Substitutions in a minibinder against 2-C-methyl-D-erythritol 2,4-cyclodiphosphate synthase

This site posed a problem of mixed chemistry: a binder had to cover hydrophobic side chains on a β-sheet while accommodating the polar and charged groups around them. The target was 2-C-methyl-D-erythritol 2,4-cyclodiphosphate synthase from Enterococcus faecalis, and the binder had 80 residues. All structures and binding effects came from computer models, not measurements.

Target sequence: MIRIGQGFDVHQLVPQRPLIIGGVTLPYEKGLLGHSDADVLTHAIIDAILGAAGLGDIGQLFPETDPQFKNANSVNLLKKVNEKVGRSGFTIGNIDCTILAEEPKMSPYLAEMKKNLAASCHLAVTQVNIKATTMETMGFVGKKEGIGAIAVALLEK

Starting binder: GPNYSAELDGKGKITAELAGKKVTFDAAGKNEVAAALKQMIDIFMAQPSPKAKREMMKDLQALVREVDRKLIANDEMSHQ

Backbone model:
């Protein structure tokens, strides 16, 4: 049995926060706003995996109202999600995702992101693909005000 | 109507459509399903502007959910 899922997440860029994407802290003047570490890529991947497993979404498993998840490390949440889907009889086969950002450039950091995400799920790095693109926004909720991510996941049972 | 569709035939093939482009694949073929997901993402990435990408994102999300429903339906059909 093959299942697929998708996830989408977006967070606002704000001063005075670290920029964490795929478990990597990027050098930048702003970071992403959120209750957790706001790792937008890891959140999208979690939602894709949960969707494929029919197990809800990140907000249902890790509510923002629960103080134990305040400032949570999103890569550790992904480890818990992998364990949960494994107990339901699923194996993760493939993860394909895209970072949606104007700045900073993602390309120097993609390999480390792949390693972190693959290790969290006990996957080979070849099972995780990460791309980045700009979303040139026409001057409104403008460029550089947020970073997004989309992910798709294939699971087998 | 929506700019996407997914149809399962009686032979276990799914035809998915996004933005007028179609791909047909074996619902039981892991590598074919993975390739179809990549094609859907590539269609999204090829959109000519950020506005077009934002508009297609809802269709991409809905298409992935609809393809998943067809994968479930194919598995149920193969066990009858």
């Amino acid at each position: 049995m093959i299942r697929i899922g998708q996830g989408f997440d977006v967070h606002q860029l704000v001063p005075q926060r670290p920029l964490i994407i795929g478990g990597v802290t990027l050098p930048y003047e702003k970071g992403l706003l959120g209750h957790s570490d706001a790792d937008v890529l890891t959140h999208a991947i979690i939602d894709a995996i949960l969707g494929a497993a029919g197990l809800g979404d990140i907000g249902q498993l890790f509510p923002e109202t629960d103080p134990q998840f305040k400032n949570a490390n999103s890569v550790n949440l992904l480890k818990k999600v992998n364990e949960k889907v494994g107990r339901s009889g699923f194996t993760i086969g493939n993860i394909d995702c895209t970072i949606l950002a104007e700045e900073p450039k993602m390309s120097p950091y993609l390999a480390e992101m792949k390693k972190n995400l693959a290790a969290s799920c006990h996957l080979a790095v070849t099972q995780v693909n990460i791309k980045a693109t700009t979303m040139e926004t026409m001057g409104f909720v403008g460029k550089k005000e947020g970073i997004g991510a989309i992910a798709v996941a294939l699971l087998e049972k | 109507g929506p700019n996407y569709s997914a149809e399962l035939d009686g032979k276990g093939k799914i035809t998915a459509e996004l933005a007028g482009k179609k791909v047909t694949f074996d619902a039981a073929g892991k590598n074919e399903v993975a390739a179809a997901l990549k094609q859907m993402i590539d269609i999204f990435m090829a959109q000519p502007s950020p506005k077009a990408k934002r508009e297609m994102m809802k269709d991409l999300q809905a298409l992935v959910r609809e393809v998943d429903r067809k994968l479930i339906a194919n598995d149920e059909m193969s066990h009858q």

Two binder helices lay across the sheet. The first ran from target Glu156 past Val152 to Thr98, and the second from the target's Met135 loop back to Ile4 and Met1. Each mutant was made from the incumbent, the best design so far, and its substitutions were carried forward only if it ranked higher.

1. K30D/I41E/D75W was predicted to bind far more weakly than the start. No reliable pose emerged. Binder Lys30, in helix 1, had formed a salt bridge with target Glu156, and Ile41 had rested on target Val152. Acids there plausibly introduced repulsion and buried charge, though neither was tested alone.

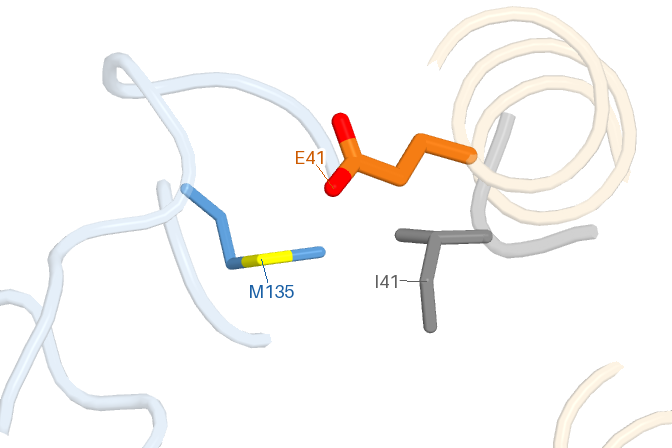
I41E with the old binder overlaid on the new pose, showing the old side chain in gray, the new in orange and target Met135 in blue. In every panel, a dashed line is a polar contact in that particular model; the text counts only contacts that most of the models share.

2. M45N/M57W/V64L ranked far lower. In helix 2, Trp57 added target Met135, but Leu64 left target Ile4, Gly5 and Gln6 for Val152. In helix 1, Asn45 exchanged target Thr98 and Thr133 for Lys131. Disturbed packing on the sheet may have outweighed the gains at the loop.

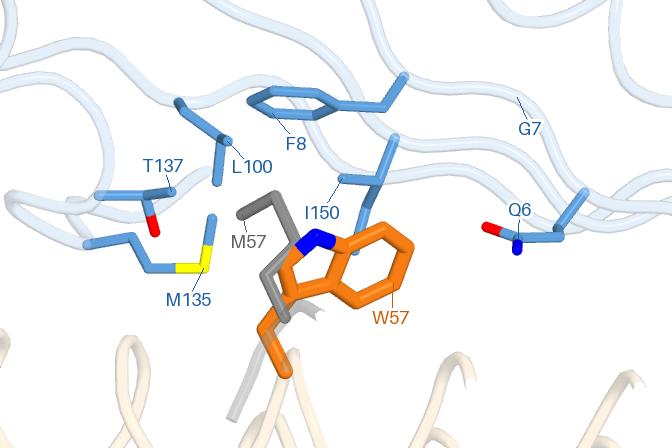
M57W among target Gln6, Phe8, Leu100, Met135 and Ile150.

3. V33W/R54N/D75M was expected to reduce affinity greatly. The complex could not be modelled confidently. Binder Val33, in helix 1, had fitted against target Ile2 and Leu154, where an indole may have been too bulky.

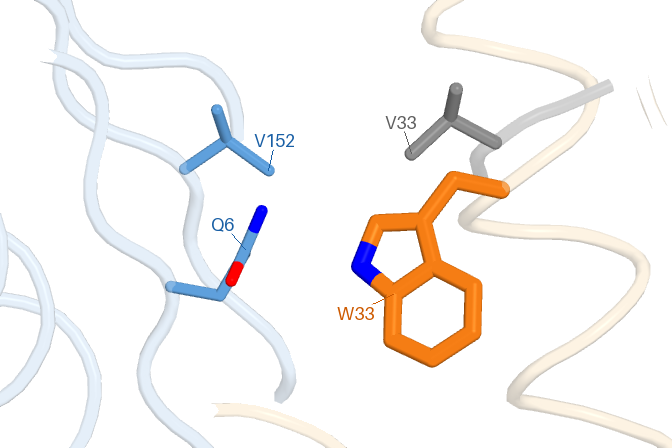
V33W with target Gln6 and Val152, the old binder superposed on the new pose.

4. Q61R/V67I/I72A, all in helix 2, gave a poorer predicted binder. Arg61 preserved the hydrogen bond to target Gln6 and added Phe8 and Ile150, while Ile67 stayed on target Ile4. Ala72 no longer reached target Arg3, a possible source of the decline.

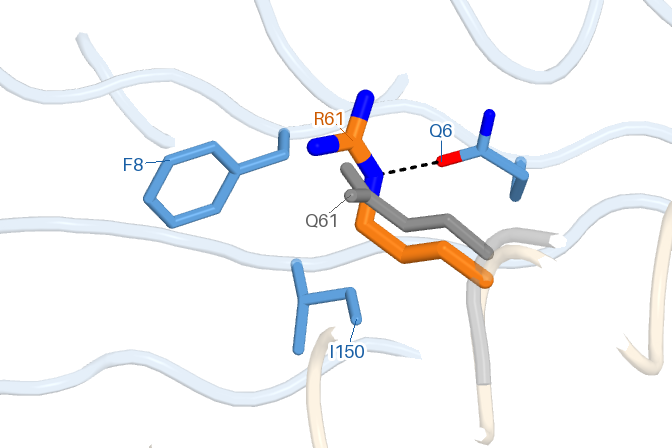
Q61R beside target Gln6, Phe8 and Ile150.

5. A34V/V64I/L71Y ranked far below the incumbent. Its placement was uncertain. Binder Val64 and Leu71 had lain along the target strand from Ile2 to Gln6, and Ala34 had grazed target Leu154. Enlarging all three together may have crowded the interface.

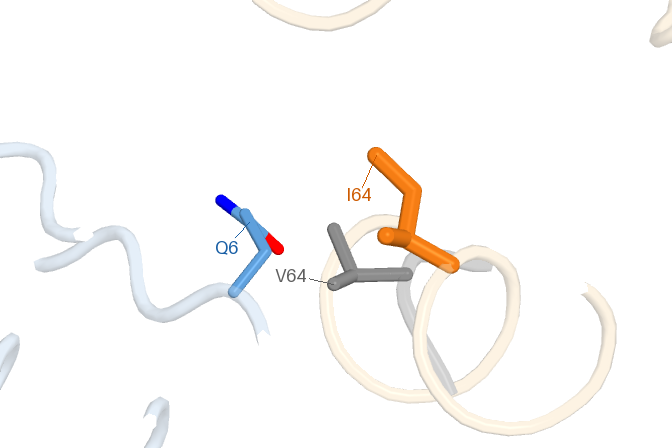
V64I near target Gln6, with the old binder overlaid on the new pose.

6. P2A/I41F/P50A left predicted affinity about unchanged. Binder Phe41 spread from target Val152 onto Asp96, Cys97, Lys131 and Ala151, Ala50 kept proline's loop partners, and Ala2 made no lasting contact. Broader contact brought no net benefit.

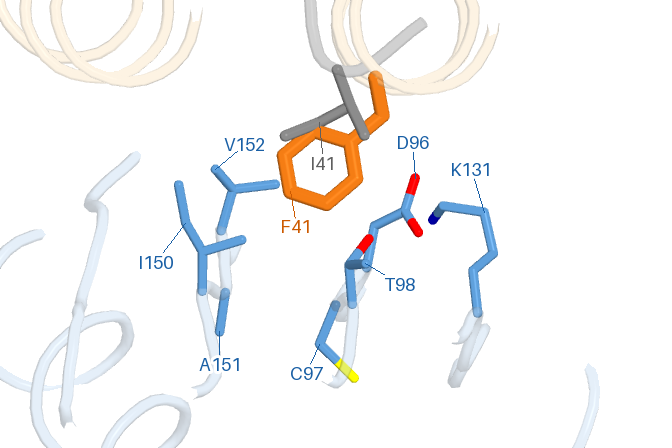
I41F against target Asp96, Cys97, Lys131, Ala151 and Val152.

7. I41M/M45E was predicted to bind far more tightly and became the incumbent. In helix 1, Met41 retained target Val152 and added Asp96 and Cys97. Glu45 gave up target Thr133 but hydrogen-bonded to Thr98 and lay against Lys131. A flexible hydrophobe and a carboxylate probably suited this partly polar patch, though their contributions were not separated.

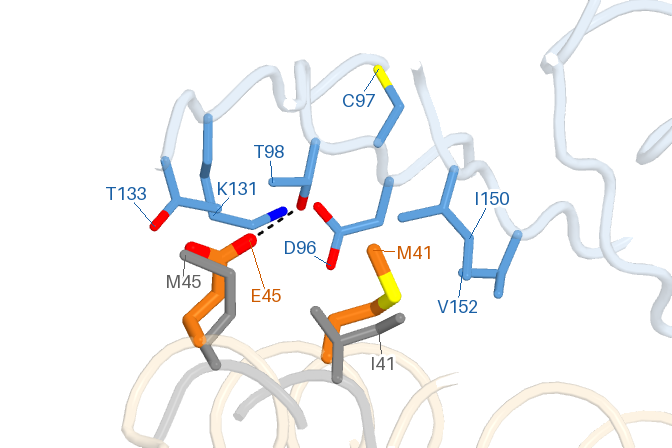
I41M/M45E facing target Asp96, Cys97, Thr98, Lys131 and Val152.

8. G29D/K38S/P50G ranked slightly higher and was carried forward. Binder Asp29 and Ser38 remained peripheral, and Gly50, early in helix 2, only brushed the loop that proline had pressed against. Binder Lys51 gained target Met138 and Lys30 gained target Ile2, so a small repositioning may have helped.

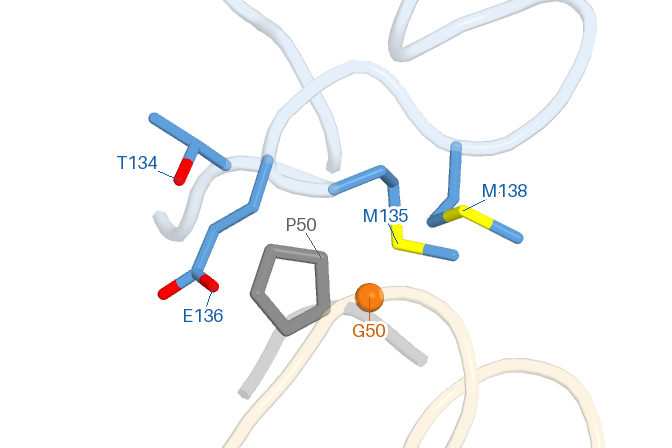
P50G beside target Thr134, Met135, Glu136 and Met138.

9. V33W/V64T was a much poorer predicted binder. It had no dependable pose, like the earlier Trp33 mutant, which again suggested limited room at target Ile2 and Leu154. However, Thr64 also put a hydroxyl where valine had covered target Ile4 and Gly5.

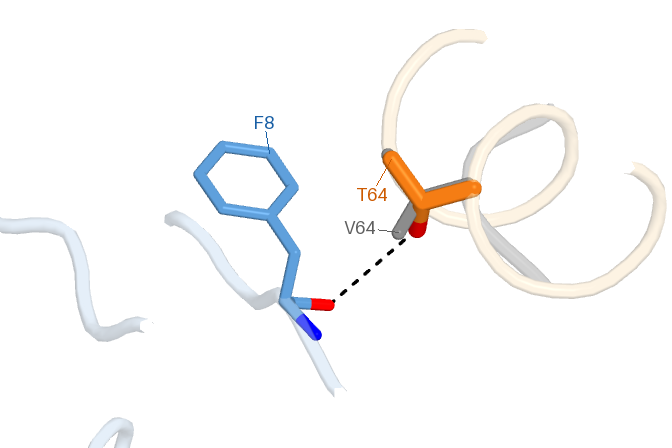
V64T with target Phe8, the old binder superposed on the new pose.

10. M41L/K51F/L71E was expected to reduce affinity. Branched Leu41 lost target Cys97 and Ile150, Phe51 stayed on target Met138, and Glu71 kept target Ile2 but lost Arg3 and Ile4. New hydrogen bonds elsewhere apparently did not repay the lost nonpolar packing.

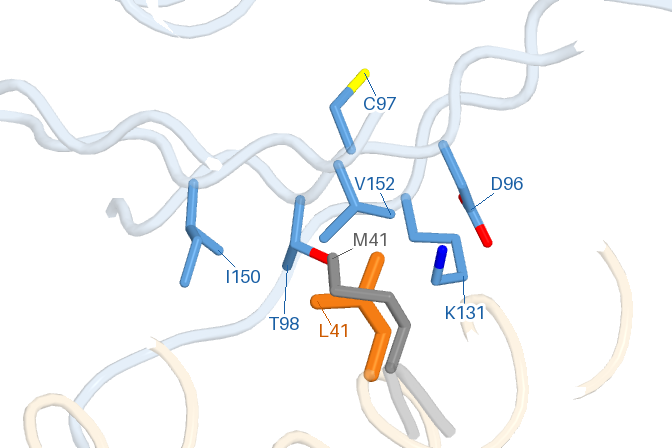
M41L near target Asp96, Cys97, Ile150 and Val152.

11. K30R/V67M ranked about level with the incumbent. Arg30 maintained the salt bridge to target Glu156, and Met67 covered target Ile4 as valine had. Both positions seemed to tolerate a new shape with similar chemistry.

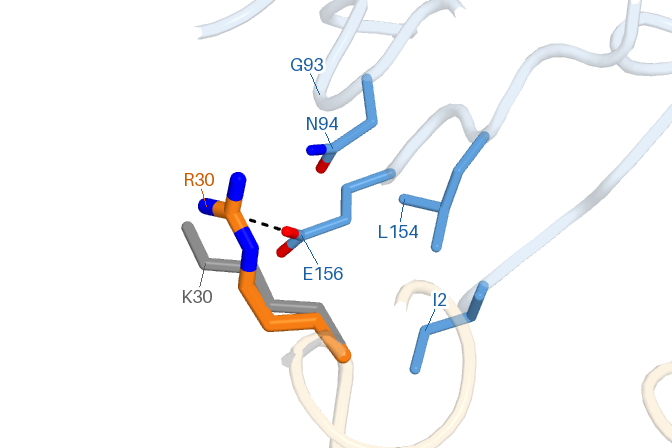
K30R with target Ile2, Asn94, Leu154 and Glu156.

12. For S38K/F44M/R65P, much weaker binding was predicted. No trustworthy pose was found. Binder Phe44 had contacted target Leu100, whereas Ser38 and Arg65 had hardly met the target. Proline, lacking a backbone NH, may have disrupted helix 2, although losing the aromatic ring could also have mattered.

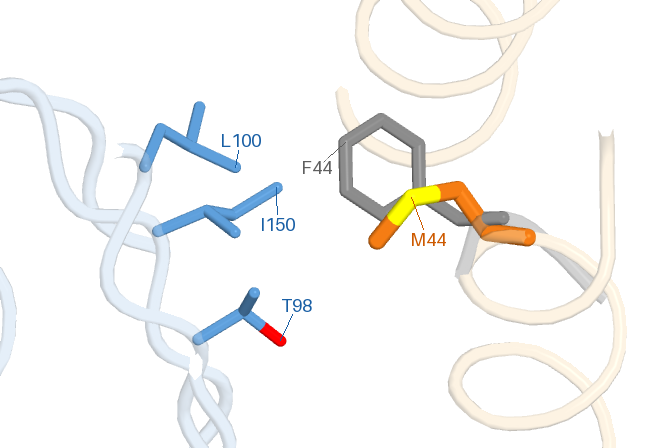
F44M beside target Thr98, Leu100 and Ile150.

13. A27Y/V64I ranked lower. Tyr27, in a binder loop, stayed marginal, while Ile64 kept valine's partners and added target Val152. Binder Leu37 lost that same residue and Met41 lost target Ile150, suggesting that the extra bulk displaced neighbours.

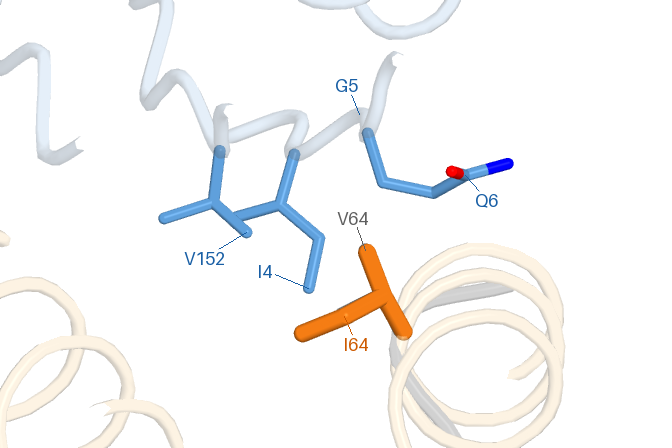
V64I against target Ile4, Gly5, Gln6 and Val152.

14. A27G/G50A/I72A was predicted to bind more weakly. Binder Gly27 remained peripheral and Ala50 settled onto target Met135 and Met138, but Ala72 again lost target Arg3. The repetition pointed to a role for the larger Ile72 without isolating it.

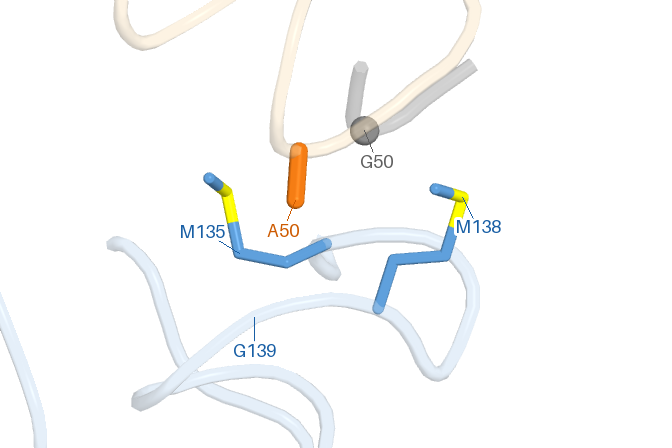
G50A beside target Met135, Met138 and Gly139.

15. P48K/R54W/L71F made little difference to predicted affinity. Where arginine had skimmed the loop, Trp54 engaged target Phe8, Met135, Met138 and Val141 and hydrogen-bonded to the Met138 backbone. Phe71 lost target Arg3, and binder Met41 and Leu60 lost target Ile150, perhaps cancelling that gain.

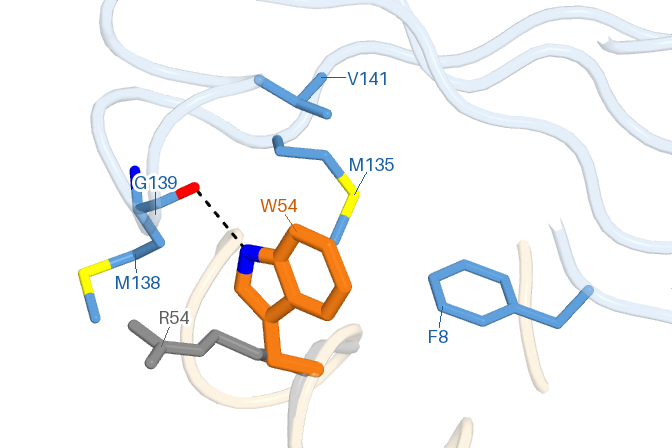
R54W among target Phe8, Met135, Met138 and Val141.

16. R54F/M56A/V67I was expected to enhance affinity slightly and became the incumbent. In helix 2, Phe54 lay on target Met135 and Met138, Ala56 stayed off the interface, and Ile67 retained target Ile4. Aromatic rings pair well with methionine, a plausible but unisolated explanation. Binder Lys53 also gained a hydrogen bond to target Thr133.

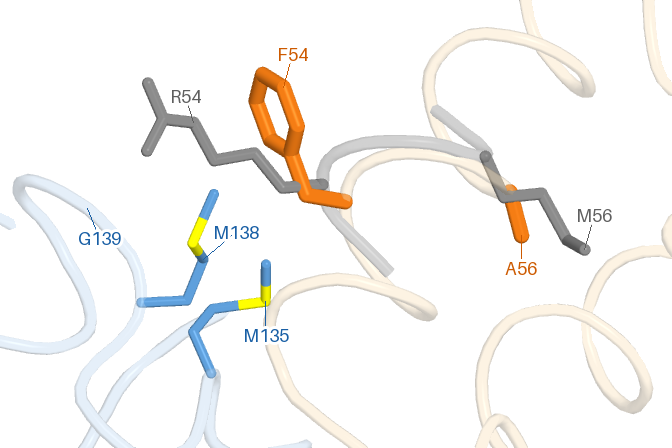
R54F/M56A with target Met135, Met138 and Gly139.

17. G1E/E45M/V64I ranked about the same. Binder Glu1 had no stable partner, and Ile64 added target Val152. Met45 lost glutamate's hydrogen bond to target Thr98 and salt bridge to Lys131, but binder Asp42 now paired with that lysine, possibly compensating.

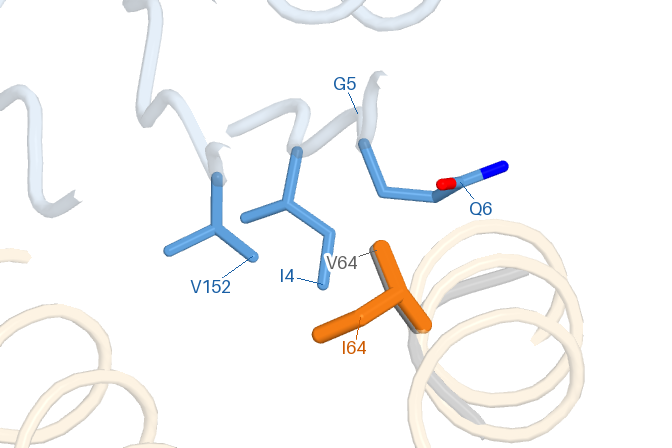
V64I alongside target Ile4, Gly5, Gln6 and Val152.

18. M57A/V64H was a slightly poorer predicted binder. Ala57 surrendered methionine's packing on target Phe8, Leu100 and Ile150, while His64 kept target Gln6 but traded Ile4 and Gly5 for Val152. The contacts did not clearly explain why the penalty was so small.

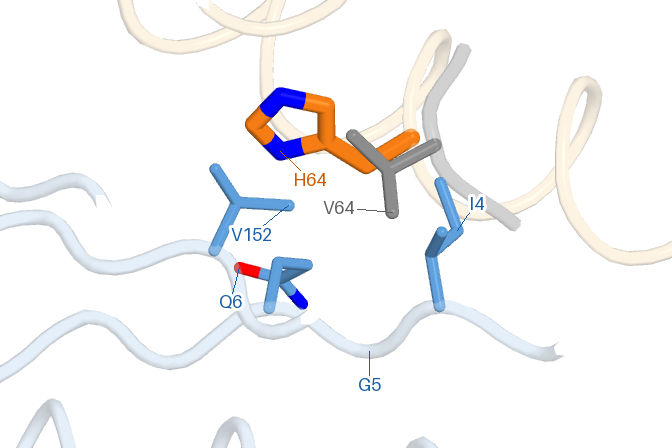
V64H near target Ile4, Gly5, Gln6 and Val152.

The best design was mutant 16, which carried G29D/K38S/I41M/M45E/P50G/R54F/M56A/V67I. Its interface was modelled confidently, and it was predicted to bind far more tightly than the start.

Final binder: GPNYSAELDGKGKITAELAGKKVTFDAADKNEVAAALSQMMDIFEAQPSGKAKFEAMKDLQALVREIDRKLIANDEMSHQ

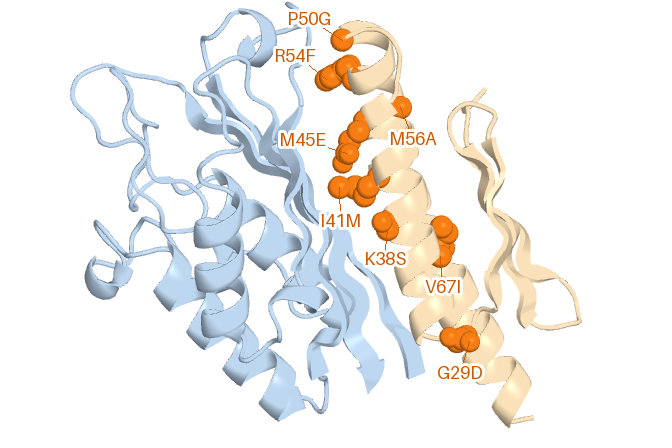
The final complex, with the target pale blue, the binder pale orange and side chains differing from the start as orange spheres.

The predictions favored a hydrophobic binder face with polar partners at its margins. In helix 1, the largest gain paired flexible Met41, over target Asp96, Cys97 and Val152, with Glu45 beside target Thr98 and Lys131, although Glu45 was replaceable in one combination. Val33 and Leu37 supplied aliphatic packing, and either lysine or arginine at position 30 matched target Glu156.

In helix 2, the favored design placed Phe54 on the target's loop methionines, Met57 on target Phe8, Leu100 and Ile150, and aliphatic Val64, Ile67, Leu71 and Ile72 along the target's first strand. Binder Lys53, Gln61 and Asp68 made polar links to target Glu136, Gln6 and Arg3, respectively, though Lys53 and Asp68 were never varied. With the caveat that substitutions always came in groups, the predictions argued against tryptophan at binder position 33, acids at 30, 41 or 71, proline at 65 and alanine at 72, and no mutant that replaced Val64 ranked higher.